Researcher: A lone arginine stands out among the acidic and hydrophobic residues of this site on AlpA, the prophage CP4-57 regulatory protein.

The target sequence is: MKYYEFTLVAKGIEEYQDPIVEIGDDLIDAGVDDCIVVMRNNAVLLDFDRESISYMEATLSAIKQIEKITKLVVISIDAGQYIGLSDAAELSDMTRSALSKYSTGRRGDGTFPCPYLRVSGKTPLYDWAEVSEWLSSKRIIENELAQNARITSKINTSLKIRNRNELEEIKSITNQLLAS

The starting 93-residue minibinder is: MILSSEELKEEFEKAIEKDGSVVFDYDGVIVGISPDEDGDLEAKIIGRDPDSTDEKTEEKAERFAKLIIKRLKENDSDEEIALPNPRFAVLIN

Modelled complex:
């Protein structure tokens, strides 16, 4: 058993008259004792420090619990998914300069993942799961950090597509992509 | 440290007057969060319910305080925080 820190992002404040008080009361009534509720930018942030057998169990159990005891819908784990190198440096406990050198091939073997979004922009965004897996493969970071980044990516994808109509559309698109 | 109800009230009032600290009851463990001499937030156990506290509960109380401290360090004036398990709490804005 270990403790896992993570933040869930949820929506649904419009279902409440006084969201921060009522959501807090929902948690108190259910005996949730490892979470604080924060409101920012019309979103609810749920900061957990959960004791569990794994990161996946910690995050999934928290999501299910919140959706059972509140009117909220969890939309993501706020742990980085598509991020710039400054955020990647923070998540990996590395310097921005070190990551920049890997990203340009000035350090390492030149196989650092390419940017995923905003590639020609001022702050290209990388897939954090890919970056962390690459760093782990080079033994620069702990493997658990990369494993948790991939789990986060999978859960966030699942949260986005779990609506039945969205799932069916994505299945159709995926089938077309595979058919060539 | 174990405090009577009156002693706990006095410590709560002292903490508020000093630097606008947070005091909360986590299942019988009374925790205060206040600035240290360098201005960094720190958590201290300031009292216990003698009939119900154990080492596990103290550990959980300290971890809960760390969540609060982390968010307060990152807080800007637009955030509101709820503490879902305190019998007695004051929030810093």
């Amino acid at each position: 058993m270990k403790y896992y820190e993570f933040t869930l992002v949820a929506k649904g404040i419009e279902e409440y008259q006084d969201p921060i008080v009522e959501i807090g009361d929902d948690l108190i009534d259910a005996g949730v004792d490892d979470c604080i509720v924060v409101m920012r930018n019309n979103a609810v942030l749920l900061d957990f420090d959960r004791e569990s057998i794994s990161y996946m169990e910690a995050t999934l159990s928290a999501i299910k619990q919140i959706e059972k005891i509140t009117k909220l819908v969890v939309i993501s784990i706020d742990a980085g998914q598509y991020i710039g190198l400054s955020d990647a440096a923070e998540l990996s406990d590395m310097t921005r300069s070190a990551l920049s050198k890997y990203s340009t091939g000035r350090r390492g073997d030149g196989t650092f993942p390419c940017p995923y979004l905003r590639v020609s922009g001022k702050t290209p965004l990388y897939d954090w799961a890919e970056v962390s897996e690459w760093l782990s493969s080079k033994r620069i970071i702990e493997n658990e950090l990369a494993q948790n980044a991939r789990i986060t990516s999978k859960i966030n994808t699942s949260l986005k597509i779990r609506n039945r109509n969205e799932l069916e559309e994505i299945k159709s698109i995926t089938n077309q992509l595979l058919a060539s | 440290m174990i405090l009577s109800s009156e002693e706990l009230k006095e410590e709560f009032e002292k903490a508020i007057e000093k630097d606008g600290s947070v005091v909360f009851d986590y299942d019988g463990v009374i925790v205060g969060i206040s600035p240290d001499e360098d201005g960094d937030l720190e958590a201290k156990i300031i009292g216990r319910d003698p009939d119900s506290t154990d080492e596990k509960t103290e550990e959980k109380a300290e971890r809960f305080a760390k969540l609060i401290i982390k968010r307060l360090k990152e807080n800007d004036s637009d955030e509101e925080i709820a503490l879902p398990n305190p019998r007695f709490a004051v929030l810093i804005n």

How do they meet?

Modeller: Every structure and every verdict on binding here comes from computation, not experiment. The binder's second helix lies across the target's sheet, while its fifth strand pairs with the backbone of target V37 and M39, beside that arginine, R40. Each round edits the binder and is compared with the parent sequence, the best design so far.

Researcher: Round one makes E59D and R71H in the helix. E59 touches target Y3, while R71 lies against target I36 and V38 and pairs with D47. What happens?

Modeller: The pair is computed to be strongly unfavorable. No reliable pose emerges, so contacts cannot tell us which edit matters.

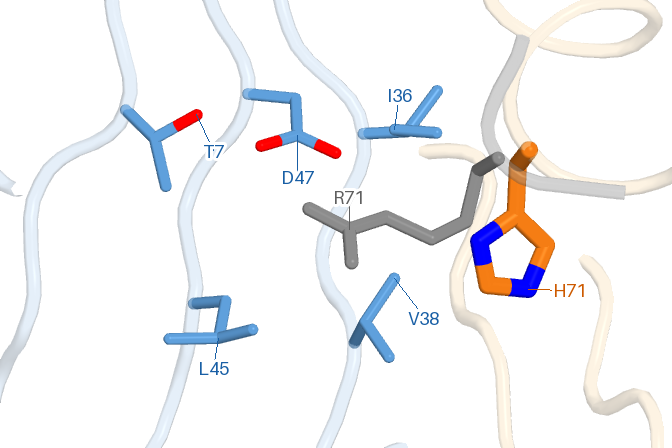
R71H, with the old side chain gray, the new one orange, and target T7, I36, V38, L45 and D47 blue. Dashes in these pictures mark polar contacts in a single prediction; only those that persist from model to model count as bonds in the text.

Researcher: What about R63H and A82N? Helix residue R63 touches target Y3 and salt-bridges D49. Strand residue A82 touches target I20 and pairs with V37's backbone.

Modeller: This is computed to be favorable, and both edits enter the parent sequence. H63 still touches target Y3 and hydrogen-bonds to D49. N82 keeps alanine's contacts and adds a hydrogen bond to the backbone of target I20, possibly anchoring the strand. Neither edit can take sole credit.

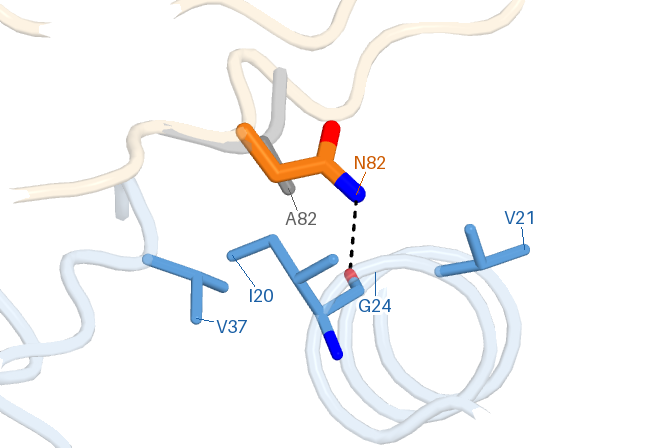
A82N beside target I20, V21, G24 and V37.

Researcher: Round three combines L3I and H63R. L3, in the first strand, has no lasting target contact, and H63 meets target Y3 and D49.

Modeller: The result is computed to be strongly unfavorable. R63 regains its salt bridge, but binder K70 trades target T7 and D47 for E5. I3 stays off the interface, so any effect it has may run through the binder's fold.

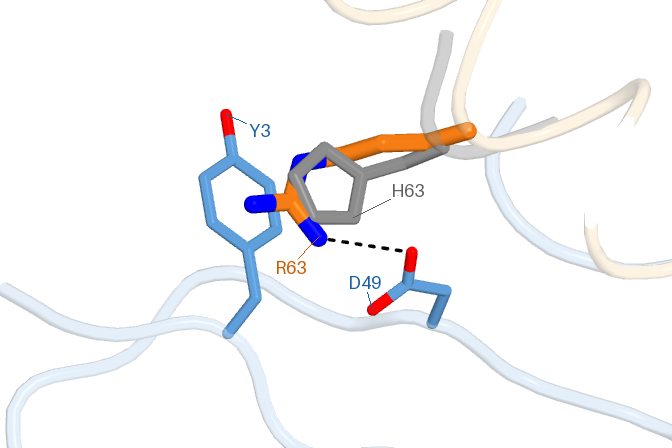
H63R beside target Y3 and D49.

Researcher: And I2L, F64W, E79P and I81E? On the target, I2 touches I20 and V21, F64 touches I36, E79 meets V38 and R40, and I81 grazes I20, V37 and V38.

Modeller: Together they are computed to be highly unfavorable, leaving no trustworthy pose. A bulkier ring, a constrained loop or a charge near hydrophobic residues could each contribute.

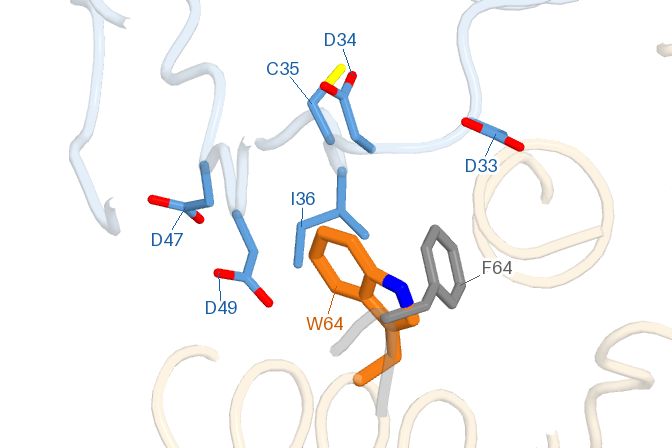
F64W with target D33, D34, C35, I36, D47 and D49.

Researcher: Round five brings H63R, D76E, E80L and R87K. H63 bonds to target D49, loop residue D76 salt-bridges target R40, and strand residue E80 meets target I20 and M39. R87, in a loop, has no steady partner.

Modeller: That set is computed to be unfavorable. L80 preserves the strand contacts and K87 stays free, but E76 loses target R40. R63 pairs with target D49, while binder K70 again loses target T7 and D47. Either set of losses might matter.

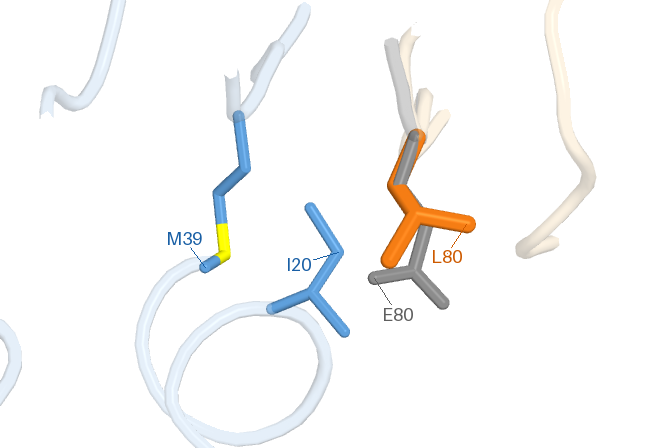
E80L beside target I20 and M39.

Researcher: How do D76N and E79K fare? Both old loop residues touch target R40, and E79 also reaches target V38.

Modeller: They are computed to be unfavorable. Neither new residue holds a target contact. Removing two negative charges and adding a positive one probably suits the target's arginine poorly.

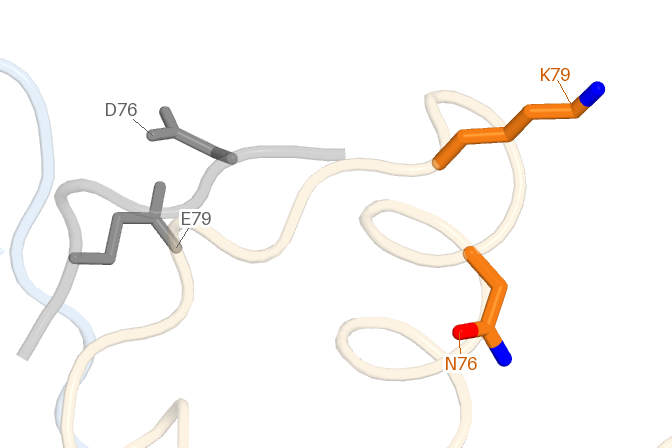
E79K and D76N, with the old binder overlaid on the new pose and no target residue near enough to draw.

Researcher: Round seven makes D76Q, E79D, E80Q and P84L. D76 and E79 meet target R40, E80 meets target I20 and M39, and strand residue P84 rests on target G24, L27 and I28.

Modeller: The combination is computed to be favorable, and all four are carried forward. D79 salt-bridges target R40 while Q76 lies against it, so the charge pairing seems to shift along the loop. Q80 keeps the strand contacts, and L84 touches target I28. Their separate contributions are unknown.

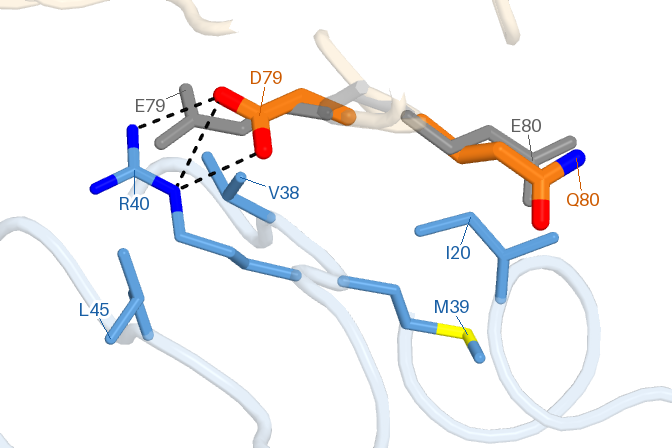
E79D and E80Q with target I20, V38, M39, R40 and L45.

Researcher: What of L67F and R71Y in the helix? L67 nestles among target C35, I36, D47, F48 and D49. R71 touches target V38 and pairs with D47, though it sits near positive R40.

Modeller: These are computed to be unfavorable. F67 touches target D34 instead of C35, and Y71 hydrogen-bonds to target D47. Binder Y26, K70 and E74 lose hydrogen bonds to the target, suggesting that the rings disturb how the helix sits.

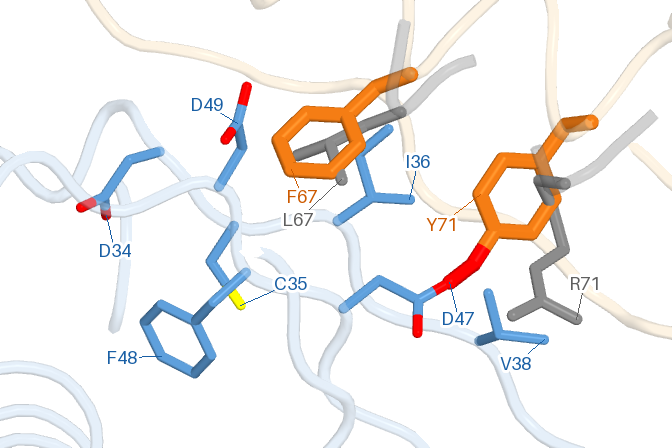
L67F and R71Y with target D34, C35, I36, V38, D47, F48 and D49.

Researcher: Round nine has E59D and N82D. E59 touches target Y3 near E51, and N82 bonds to the backbone of target I20.

Modeller: It is computed to be strongly unfavorable. D59 hardly reaches target Y3, and D82 keeps the strand pairing but loses the bond to target I20. Aspartate cannot donate a hydrogen bond to a backbone carbonyl as asparagine can, which plausibly contributes.

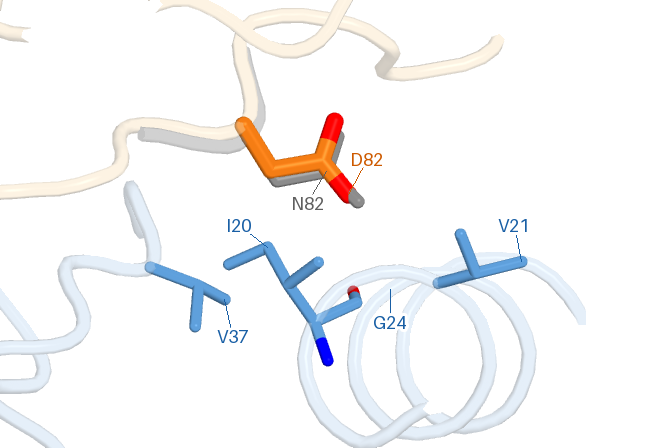
N82D beside target I20, V21, G24 and V37.

Researcher: And V22A with D78G? V22, in the second strand, has no regular target contact, and loop residue D78 only brushes target M39.

Modeller: This pair is computed to be favorable and joins the parent sequence. Neither position gains a contact, though binder L84 now reaches target G24 and L27. Glycine may help the strand settle, but the contacts offer no clear explanation.

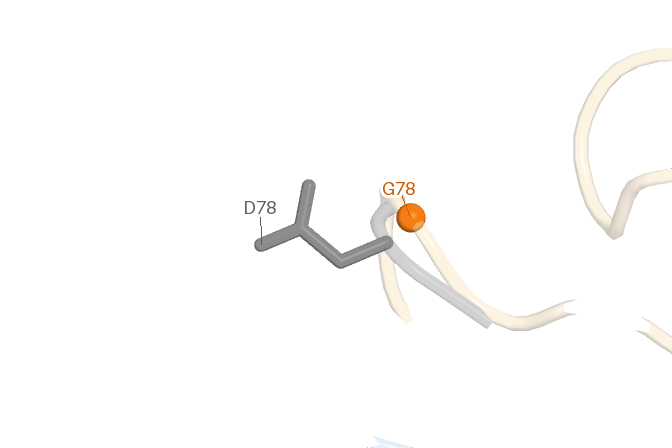
D78G, with no target residue near enough to draw.

Researcher: Round eleven takes just H63R and R87K. H63 still meets target Y3 and D49, and R87 has no steady partner.

Modeller: The outcome is computed to be unfavorable, although R63 salt-bridges target D49 and K87 salt-bridges target D33. Binder K70 loses its packing against target D47, and binder L84 loses target C35. Fit may matter more here than added charge pairs.

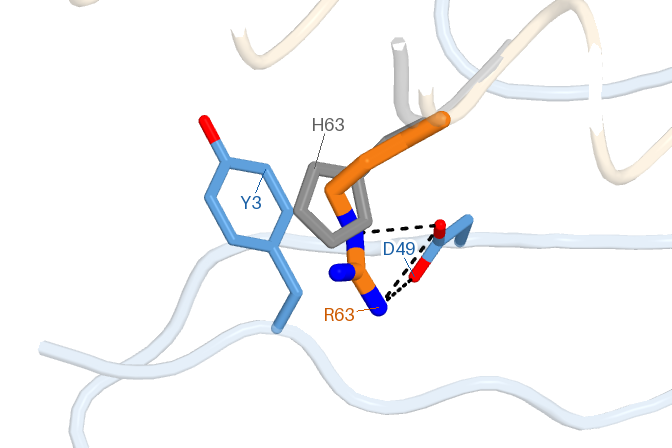
H63R with target Y3 and D49.

Researcher: What about K66R, N75V, Q80E and N82L? Helix residue K66 grazes target D49, and loop residue N75 grazes target R40. Q80 and N82 pair with the target strand and touch its I20.

Modeller: They are computed to be very unfavorable. R66 and V75 remain marginal, and the backbone pairing survives. However, E80 leaves target I20, and L82 touches it without a hydrogen bond. Added hydrophobic contact may not replace asparagine's amide.

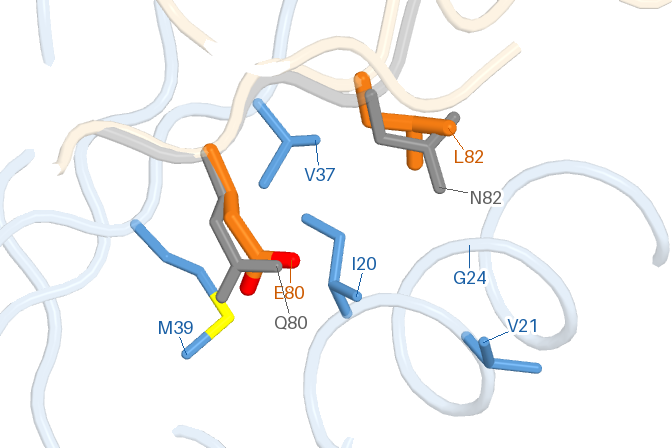
N82L and Q80E with target I20, V21, G24, V37 and M39.

Researcher: Round thirteen makes I2Y, R71H, I81W and L84F. I2 touches target I20 and V21, R71 pairs with target D47, I81 touches target V38, and L84 sits among target G24, L27, I28, C35 and V37.

Modeller: This is computed to be unfavorable by a wide margin. Y2 only skims target V21, H71 trades the salt bridge for a hydrogen bond, W81 keeps target V38, and F84 retains only target I28. The rings at 2 and 84 seem to fit poorly.

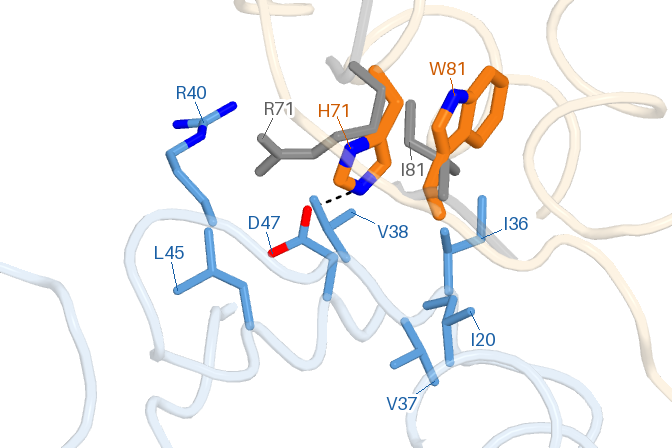
R71H and I81W with target I20, I36, V37, V38, R40, L45 and D47.

Researcher: How about K60F, K66M, R71P and P86G? In the helix, K60 and R71 salt-bridge target D33 and D47 respectively, and K66 grazes target D49. Loop residue P86 touches target I28.

Modeller: The set is computed to be strongly unfavorable. F60 rests on target D33 and P71 on target I36, without salt bridges, while M66 and G86 make no lasting contact. Proline may also distort the helix.

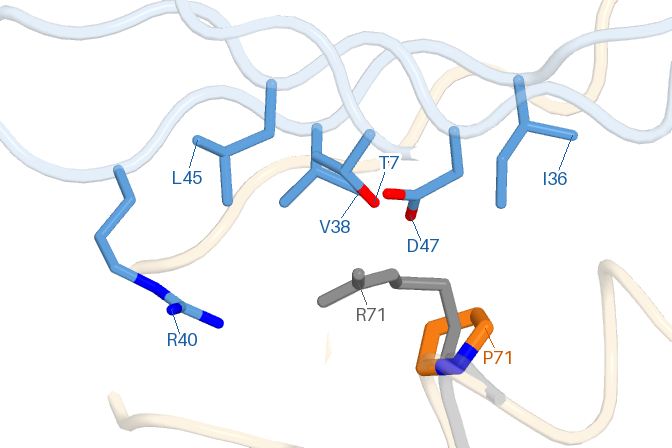
R71P with target T7, I36, V38, R40, L45 and D47.

Researcher: Round fifteen has Q76D, Q80P, N82E and L83E. Q76 touches target R40, Q80 and N82 pair with target M39 and V37, and L83 touches target I36.

Modeller: These are computed to be highly unfavorable. D76 loses target R40, the three strand residues scarcely reach the target, and both backbone pairings vanish. Proline lacks a backbone amide hydrogen, and the glutamates bring charge to a hydrophobic edge, so either could unseat the strand.

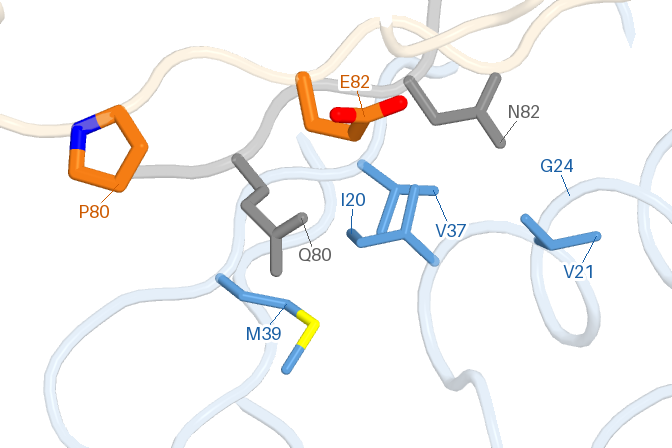
N82E and Q80P with target I20, V21, G24, V37 and M39.

Researcher: And L67F with L84Y? L67 lies on the target's sheet around I36 and F48, while L84 spans the target's helix and its C35 and V37.

Modeller: That pair is computed to be strongly unfavorable. F67 again swaps target C35 for D34, binder Y26 again loses its bond to target D33, and Y84 keeps only target I28. Both spots probably accommodate leucine better than a rigid ring.

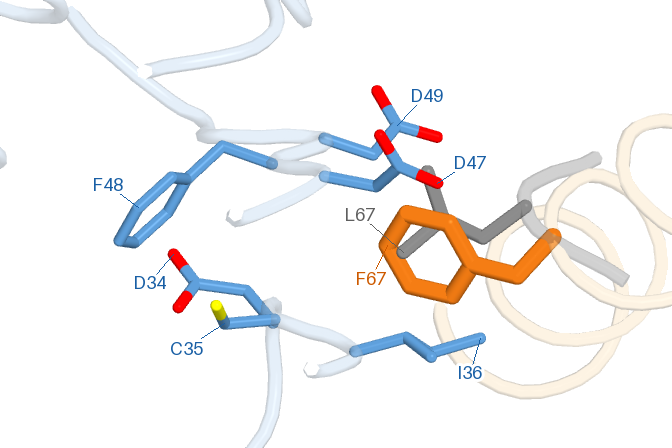
L67F with target D34, C35, I36, D47, F48 and D49.

Researcher: Which design comes out best overall?

Modeller: The one from round ten, computed to be far more favorable than the start, with a confidently predicted interface. It carries V22A, R63H, D76Q, D78G, E79D, E80Q, A82N and P84L.

Its sequence is: MILSSEELKEEFEKAIEKDGSAVFDYDGVIVGISPDEDGDLEAKIIGRDPDSTDEKTEEKAEHFAKLIIKRLKENQSGDQINLLNPRFAVLIN

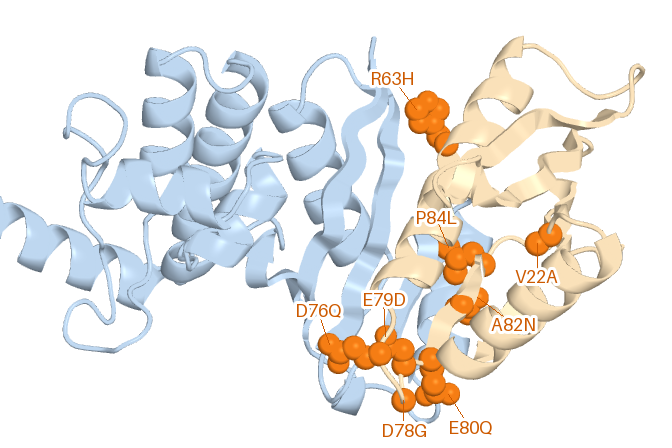
The whole final complex, with the target pale blue, the binder pale orange and side chains that differ from the start as orange spheres.

Researcher: So what does this target want from a binder?

Modeller: The predictions favor a strand whose positions 80 and 82 pair with target M39 and V37, with asparagine at 82 also bonding to the backbone of target I20. Aliphatic side chains at binder 2, 81, 83 and 84 cover the surrounding hydrophobic surface, and an acidic loop residue, here D79, meets target R40.

Along the binder's helix, they favor leucine at 67 against the sheet, histidine at 63 beside target Y3 and D49, and positive side chains at 60 and 71 for target D33 and D47.

They argue against aromatic rings at binder 67 and 84, proline at 71 or 80, acids at 81 through 83, lysine at 79 and arginine at 63. Because every round changes several residues, each of these preferences remains an inference.